Client: The target is a transposase IS200-like domain-containing protein: MKKTKQGYYKNRHASFLLQYHLVLVTKYRKPVLQNKVDEFIKDYTARYLNSNKCNVIEIESNLDHIHILFETPATINLTNLINGLKTVSARMARQRFKNELSQYYLKPYFWSRSYFIVTISERNAQMVKEYIKNQQD

The starting antibody Fv is: VH: QVQLVQSGAEVKKPGSSVKVSCKASGYIFVISDMHWVRQAPGQGLEWIGVIWLPFDDTAYNQKFKGRATITADKSTSTAYMELSSLRSEDTAVYYCARESYFRYSGGYRGTVWGQGTLVTVSS VL: QIQLTQSPSSLSASVGDRVTITCSASSSVVYIYWYQQKPGKAPKAWIYKTSNLASGVPSRFSGSGSGTDYTLTISSLQPEDFATYYCQQDTGTTRTFGGGTKVEIK

Predicted complex (target, then binder):
């Protein structure tokens, strides 16, 4: 996806900016997001989202959780996107980092079942008001 | 600009409770952590606990379990720390603090602290 | 719980000196955070995840370490650097602070 200079996306019939903040938490809050595991998870997350037509703005983690700010096309299925990310990243992490993860888990765990997602409403609301007021073309 | 504005100073008697508020602005409150830290006069910093707002989970320093309760009101972007069964050694400045991981939520790196709330416990 | 021991508890140094503050953990930790606090003020984030400078922190500051032993170094002490510095560990679940190191300028 490509943004206009006003900071929103366009297609034939719409202008949009769909931003989400996703939070994933490790199972039992074990501090597994460190060193090479952390590097892998952040790198895979960016590649996964970009390959699914999203735009990753920021990814930050701290031991037991990861925060992901990203933008999507209007047609994305968020549930499928997030479940795919969790399933594949967990499987690859367990395969690559058996030694690192065995310090924390006896079972094939990685992510908590729940996740938190929210839209960026305050910033988006201000940006939308300005675009509508000043929209040209 | 991230701001944490805490409630005013309080004087309390031993055995009572205090509830300190921390109103947040300039970032998306519901995706953050909020920590509480205290500092007795002339002493170092002491971590009390945290609330992880995405899931309403809490964790406490064992020293304060059973006496400290951390809550939040997402509709007003306000965190609270209540300390019960107060003693004279609970006299301290109480701070709220949140960690910032993202540039868009104000301040790219580090922790933002409230101004502090002096709680004095005396007879 | 993990205890952090800072050393020294206080020091006096001249402008231009190299200053090193240590933080030793009772067991291995992943990251150490550092805070600067001036009298009457709230602490400020200074170094996060062991070695990364917080926004606005001068480049004369650095952090390093791993396992149980961590340091904050000031390569050339300036008058505005007098303060108390605290280390803090983060295990994902709980936090603890070191006792602090007071830096005074001669």

Consultant: All structures and binding effects described here are computed predictions, not laboratory measurements.

Client: Numbering each chain sequentially, with H: heavy, L: light and target residues unprefixed, what about phenylalanine in place of H:Trp52, lysine in place of H:Arg103 and glutamine in place of H:Tyr108?

Consultant: This candidate outperforms the start in silico and becomes the baseline. The smaller ring still rests against Arg29. Lysine keeps the backbone hydrogen bond to Glu58 but loses the salt bridge, and neither residue at H:108 makes lasting contact. These contacts leave the gain unexplained.

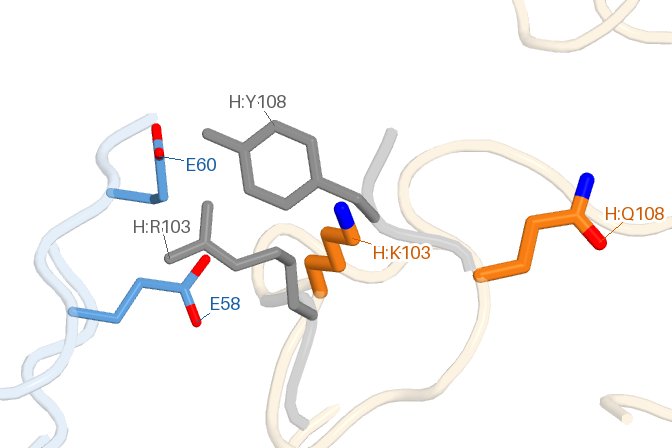
Lysine at H:103 and glutamine at H:108, with Glu58 and Glu60; old side chains are gray, new ones orange and target residues blue. Only one of the repeated predictions is pictured each time, with dashes for its possible hydrogen bonds; some don't hold up in repeat predictions, and the text doesn't count them.

Client: Arginine in place of both H:Phe102 and L:Tyr31, and alanine in place of L:Gly92?

Consultant: Predicted binding is about level, so the baseline stays. H:Arg102 trades much of the ring's broad packing on the target's strands for a hydrogen bond to His67. L:Arg31 bonds to Asn62, while H:Tyr101 and L:Asp90 stop doing so. Gains and losses may cancel.

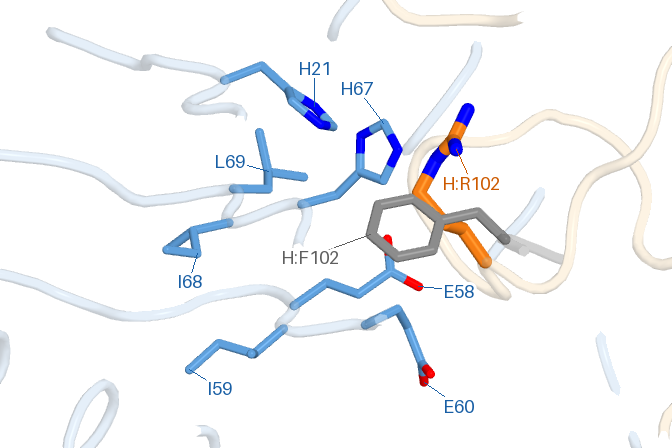
Arginine at H:102, with Glu58, Glu60 and His67.

Client: Tryptophan in place of H:Val30, glutamine in place of H:Phe52 and histidine in place of L:Lys49?

Consultant: This is a poorer predicted binder. Tryptophan reaches Val118 and glutamine hydrogen-bonds to Arg29, but the shorter histidine loses lysine's bond to the Ser61 backbone. H:Tyr101 also leaves Asn62 for His65, so weaker anchoring around Ser61 and Asn62 may be responsible.

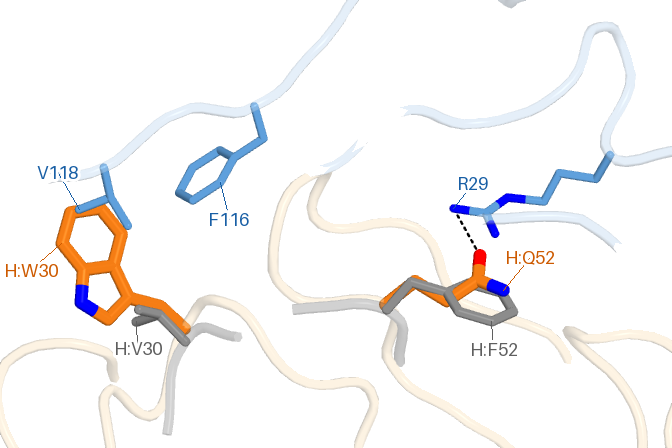
Tryptophan at H:30 and glutamine at H:52, with Arg29, Phe116 and Val118.

Client: Glutamine in place of H:Ile31, isoleucine in place of L:Val30 and phenylalanine in place of L:Tyr33?

Consultant: The candidate underperforms badly in silico. Polar glutamine gives up isoleucine's packing against His21, and removing the L:Tyr33 hydroxyl ends a faint contact with Asn62. L:Ile30 adds Pro31. Losing His21 is a plausible cause, though no edit is isolated.

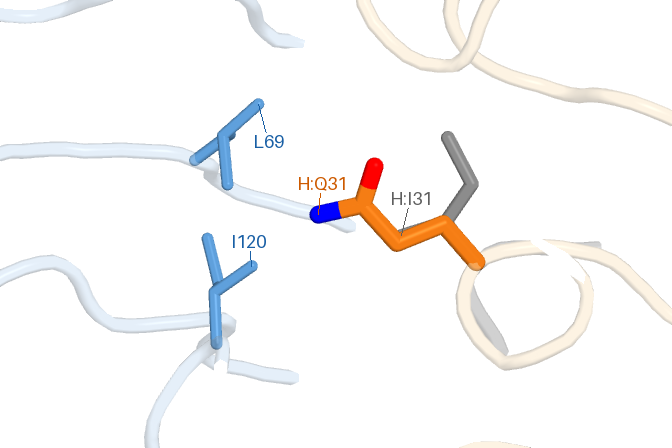
Glutamine at H:31, with Leu69 and Ile120, the old binder overlaid on the new pose.

Client: Aspartate in place of H:Phe102, lysine in place of H:Tyr104 and tyrosine in place of L:Gly92?

Consultant: Together they are predicted to destabilize the complex. Both heavy-chain rings lose their packing on the strands, and aspartate brings negative charge near Glu58, probably unfavorably. The new tyrosine's contact with Pro31 apparently cannot compensate.

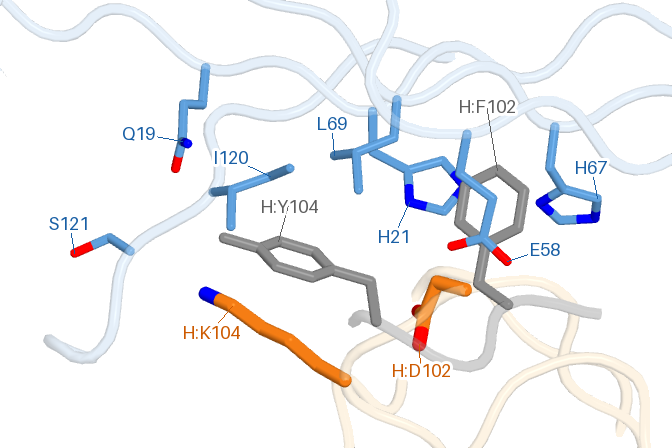
Aspartate at H:102 and lysine at H:104, with Glu58, His67 and Leu69.

Client: Leucine in place of H:Phe102, tyrosine in place of L:Asp90 and serine in place of L:Thr93?

Consultant: It roughly matches the baseline in silico and is not kept. Leucine, also hydrophobic, retains His21, Glu58, Glu60 and His67. Tyrosine exchanges the Asn62 hydrogen bond for one to Asp64 and lies against Asn62 and Leu63. Serine stays peripheral.

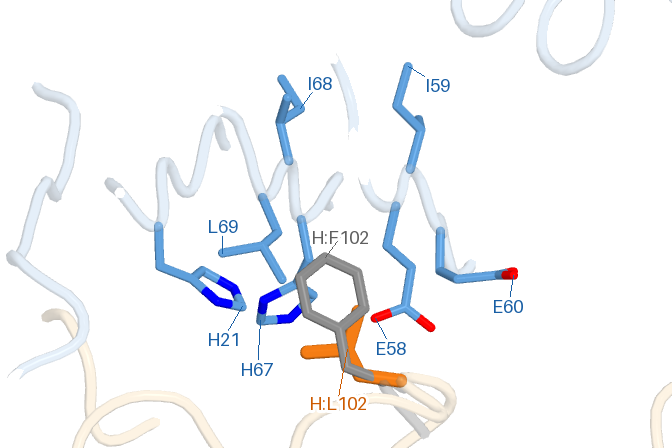
Leucine at H:102, with His21, Glu58, Glu60 and His67.

Client: Serine in place of L:Val30, isoleucine in place of L:Thr91 and tyrosine in place of L:Thr93?

Consultant: That gives a far poorer predicted binder. Serine hydrogen-bonds to Gln34 but surrenders valine's packing there and on Leu63, which probably prefers a nonpolar neighbor. Isoleucine only grazes Pro31, while tyrosine gains Arg29.

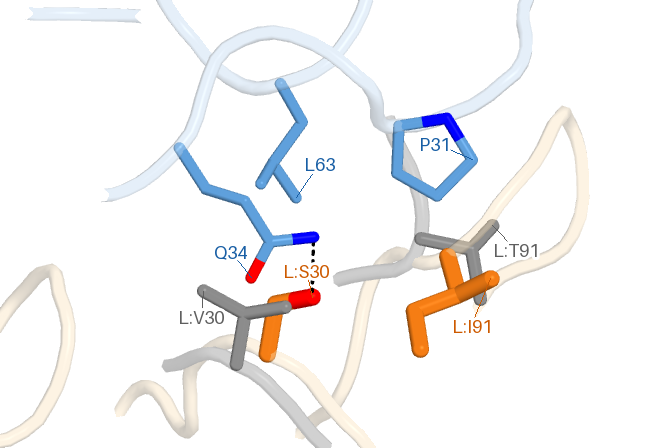
Serine at L:30 and isoleucine at L:91, with Pro31, Gln34 and Leu63.

Client: Glutamate in place of H:Asp57, glutamine in place of H:Tyr101 and asparagine in place of H:Phe102?

Consultant: Predicted binding hardly moves, and the baseline stands. Glutamine largely lets go of Glu60 and Asn62, and asparagine covers less than phenylalanine. Its hydrogen bond to Glu58, plus the longer glutamate's salt bridge with Arg29, may offset that.

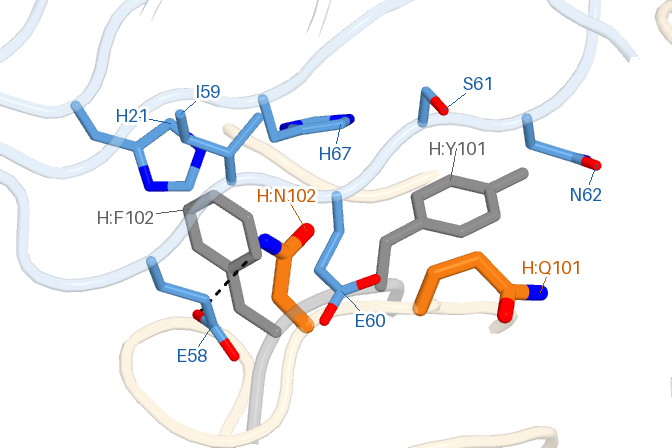
Asparagine at H:102 and glutamine at H:101, with Glu58, Glu60 and Asn62.

Client: Tyrosine in place of H:Phe52, methionine in place of H:Pro54 and glutamate in place of H:Asp57?

Consultant: In silico, it underperforms. Tyrosine keeps Arg29, glutamate forms a salt bridge with it and methionine adds His67, but H:Arg109 loses its salt bridge with Glu58. That loss, or removing proline's restraint on the loop, may outweigh the additions.

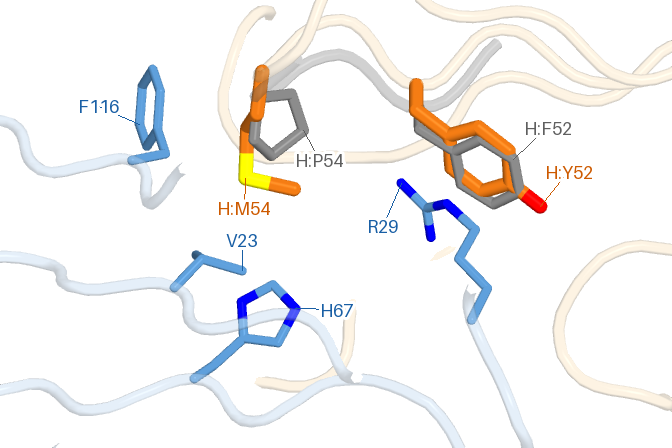
Methionine at H:54 and tyrosine at H:52, with Val23, Arg29 and His67.

Client: Leucine in place of H:Phe102, arginine in place of H:Lys103 and tyrosine in place of L:Asp90?

Consultant: This is a comparable predicted binder, leaving the baseline unchanged. Leucine again preserves most of the packing, and tyrosine again bonds to Asp64. Arginine makes the same backbone bond to Glu58 as lysine, suggesting either serves.

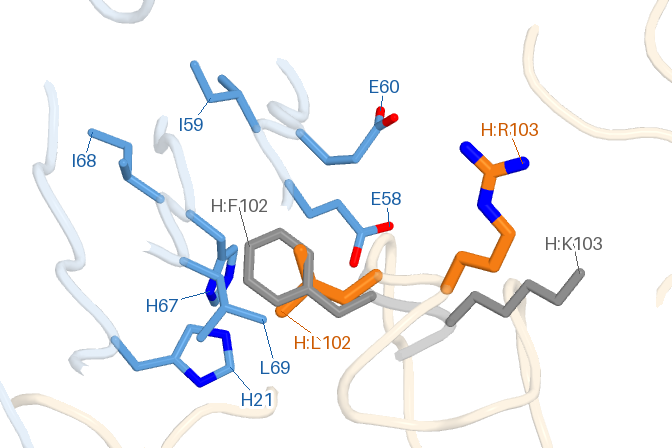
Leucine at H:102 and arginine at H:103, with Glu58, Glu60 and His67.

Client: Leucine in place of H:Val30, histidine in place of H:Asp33 and tryptophan in place of H:Phe55?

Consultant: These edits are predicted to destabilize the complex. Leucine loses a marginal contact with Phe116, histidine settles against His65, and tryptophan keeps phenylalanine's partners except Ser114. Such modest shifts offer no clear explanation.

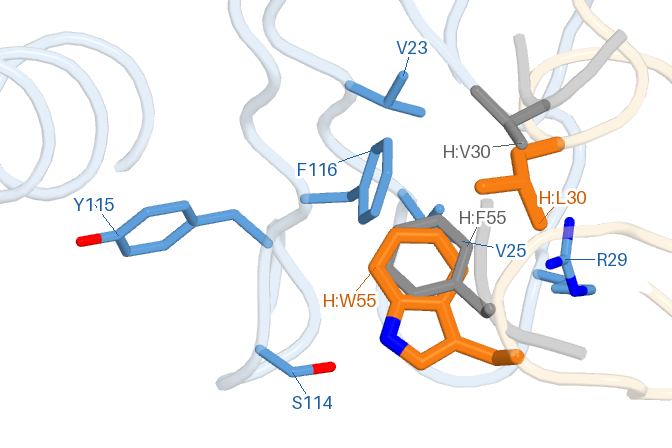
Tryptophan at H:55 and leucine at H:30, with Val25, Ser114 and Phe116.

Client: Valine in place of both H:Ile28 and H:Phe52, and isoleucine in place of L:Val30?

Consultant: The result is a poorer predicted binder. Both valines seem too short: one loses Ile120 and the other scarcely reaches Arg29. L:Ile30 adds Pro31, while H:Tyr101 shifts its hydrogen bond from Asn62 to His65.

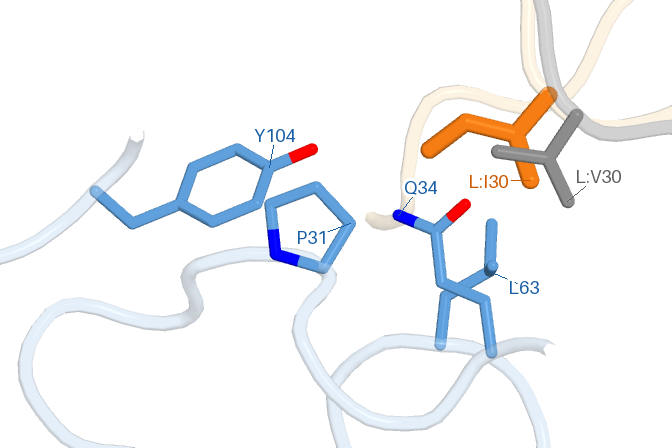
Isoleucine at L:30, with Pro31, Gln34 and Leu63.

Client: Leucine in place of both H:Ile28 and H:Phe102, and threonine in place of L:Asp90?

Consultant: This candidate outperforms in silico and becomes the baseline. H:Leu28 keeps Ile120, H:Leu102 packs more narrowly than phenylalanine, and Asn62 loses its bonds to L:90 and H:Tyr101. A new backbone hydrogen bond between L:Thr93 and Asp64 may help, but the contacts explain little.

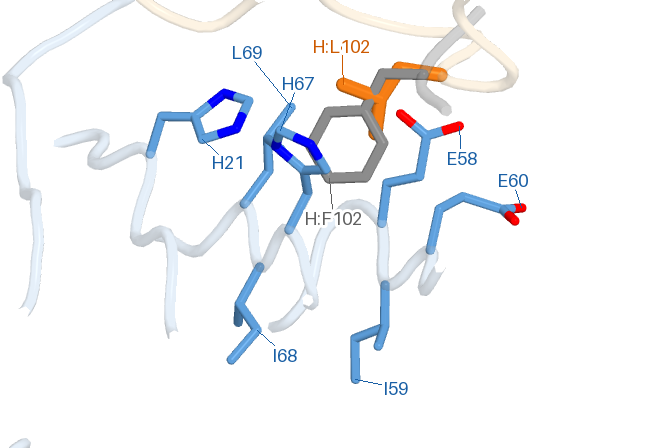
Leucine at H:102, with Glu58, Glu60 and His67.

Client: Leucine in place of H:Phe52, tyrosine in place of L:Val30 and glutamate in place of L:Thr90?

Consultant: It underperforms the new baseline in silico. Leucine holds Arg29, tyrosine adds Pro31 and glutamate hydrogen-bonds to Asn62. The cost may lie elsewhere, since L:Thr93 loses its bonds to Asp64 and H:Phe55 leaves Ser114.

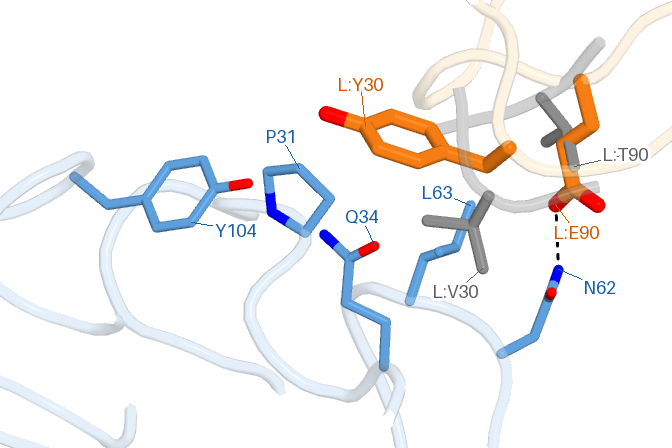
Tyrosine at L:30 and glutamate at L:90, with Pro31, Asn62 and Leu63.

Client: Phenylalanine in place of H:Ile31, leucine in place of H:Phe52 and valine in place of H:Ser105?

Consultant: The combination is predicted to destabilize the complex. Phenylalanine adds Val118 and Ile120, and valine meets Leu69. However, valine lacks serine's hydroxyl and loses the His21 hydrogen bond, while leucine only brushes Arg29. Those losses may dominate.

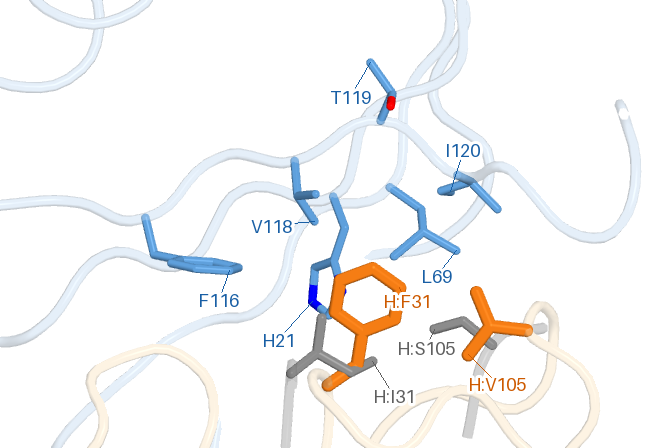
Phenylalanine at H:31 and valine at H:105, with His21, Leu69 and Val118.

Client: Serine in place of H:Phe55, valine in place of H:Tyr104 and aspartate in place of H:Ser105?

Consultant: It is a poorer predicted binder. Small, polar serine abandons Val25 and Ser114 through Phe116. Valine retains Leu69 but loses Ile57 and the Gln19 hydrogen bond, and aspartate drops the bond to His21. Any of these could contribute.

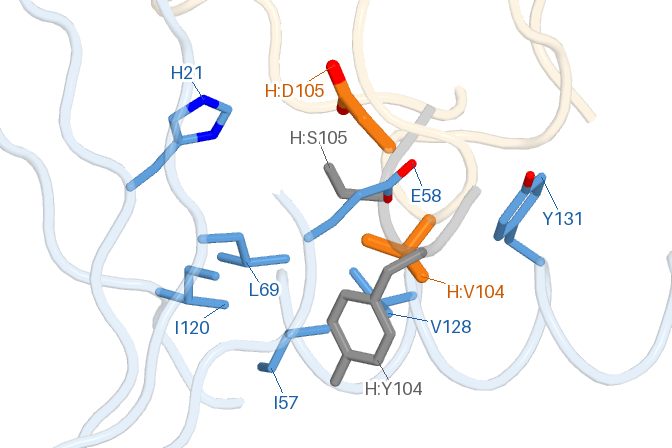
Valine at H:104 and aspartate at H:105, with His21, Ile57 and Leu69.

Client: Valine in place of H:Ile31, glutamate in place of H:Asp33 and aspartate in place of L:Thr90?

Consultant: These edits are predicted to stabilize the complex and are kept. Valine preserves the His21 packing, and glutamate, one carbon longer than aspartate, reaches His65 with a hydrogen bond. L:Asp90 and H:Tyr101 both regain their bonds to Asn62. This richer polar network plausibly explains the gain.

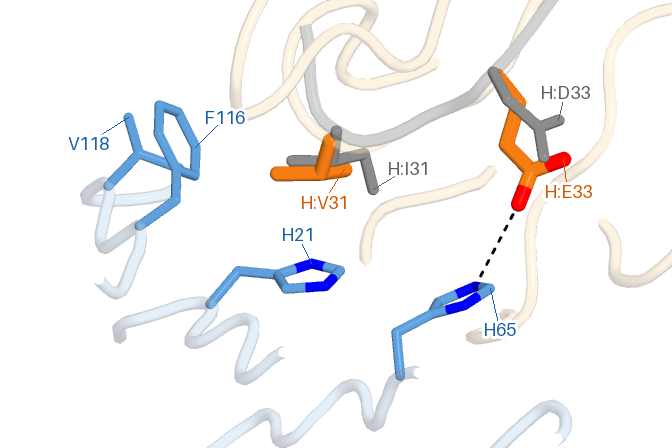
Valine at H:31 and glutamate at H:33, with His21 and His65.

Client: Which design is best overall?

Consultant: That last candidate, a far better predicted binder than the start, with a confidently modelled interface: VH: QVQLVQSGAEVKKPGSSVKVSCKASGYLFVVSEMHWVRQAPGQGLEWIGVIFLPFDDTAYNQKFKGRATITADKSTSTAYMELSSLRSEDTAVYYCARESYLKYSGGQRGTVWGQGTLVTVSS VL: QIQLTQSPSSLSASVGDRVTITCSASSSVVYIYWYQQKPGKAPKAWIYKTSNLASGVPSRFSGSGSGTDYTLTISSLQPEDFATYYCQQDTGTTRTFGGGTKVEIK

It carries H:Leu28, H:Val31, H:Glu33, H:Phe52, H:Leu102, H:Lys103 and H:Gln108, with the original light chain.

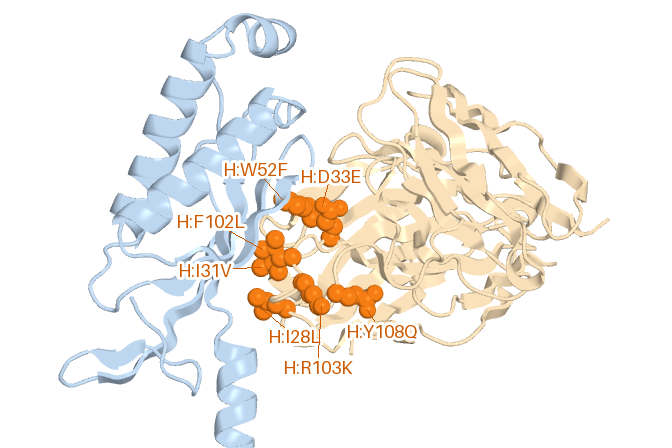
The final complex, target pale blue and binder pale orange, with side chains that differ from the start as orange spheres.

Client: What does this target want from a binder?

Consultant: Because the edits come in groups, individual preferences are inferences. The predictions favor nonpolar packing across the strands and nearby loops: leucine at H:28 for Ile120, an aliphatic residue at H:31 for His21, and phenylalanines at H:52 and H:55 flanking H:Pro54 over Val23, Val25, Arg29 and Phe116. Leucine suits the fairly tolerant H:102, and valine suits L:30 beside Leu63.

They also favor well-placed polar partners: H:Glu33 for His65, H:Tyr101 and L:Asp90 for Asn62, H:Tyr104 for Gln19, H:Ser105 for His21, and positive charges at H:109 and L:49 for Glu58 and Glu60.

They argue against aspartate at H:102, aliphatic replacements for H:Phe52, polar residues at H:31 or L:30, and removing the rings at H:55 or H:104. Extra contacts from bulkier side chains do not reliably improve predicted binding.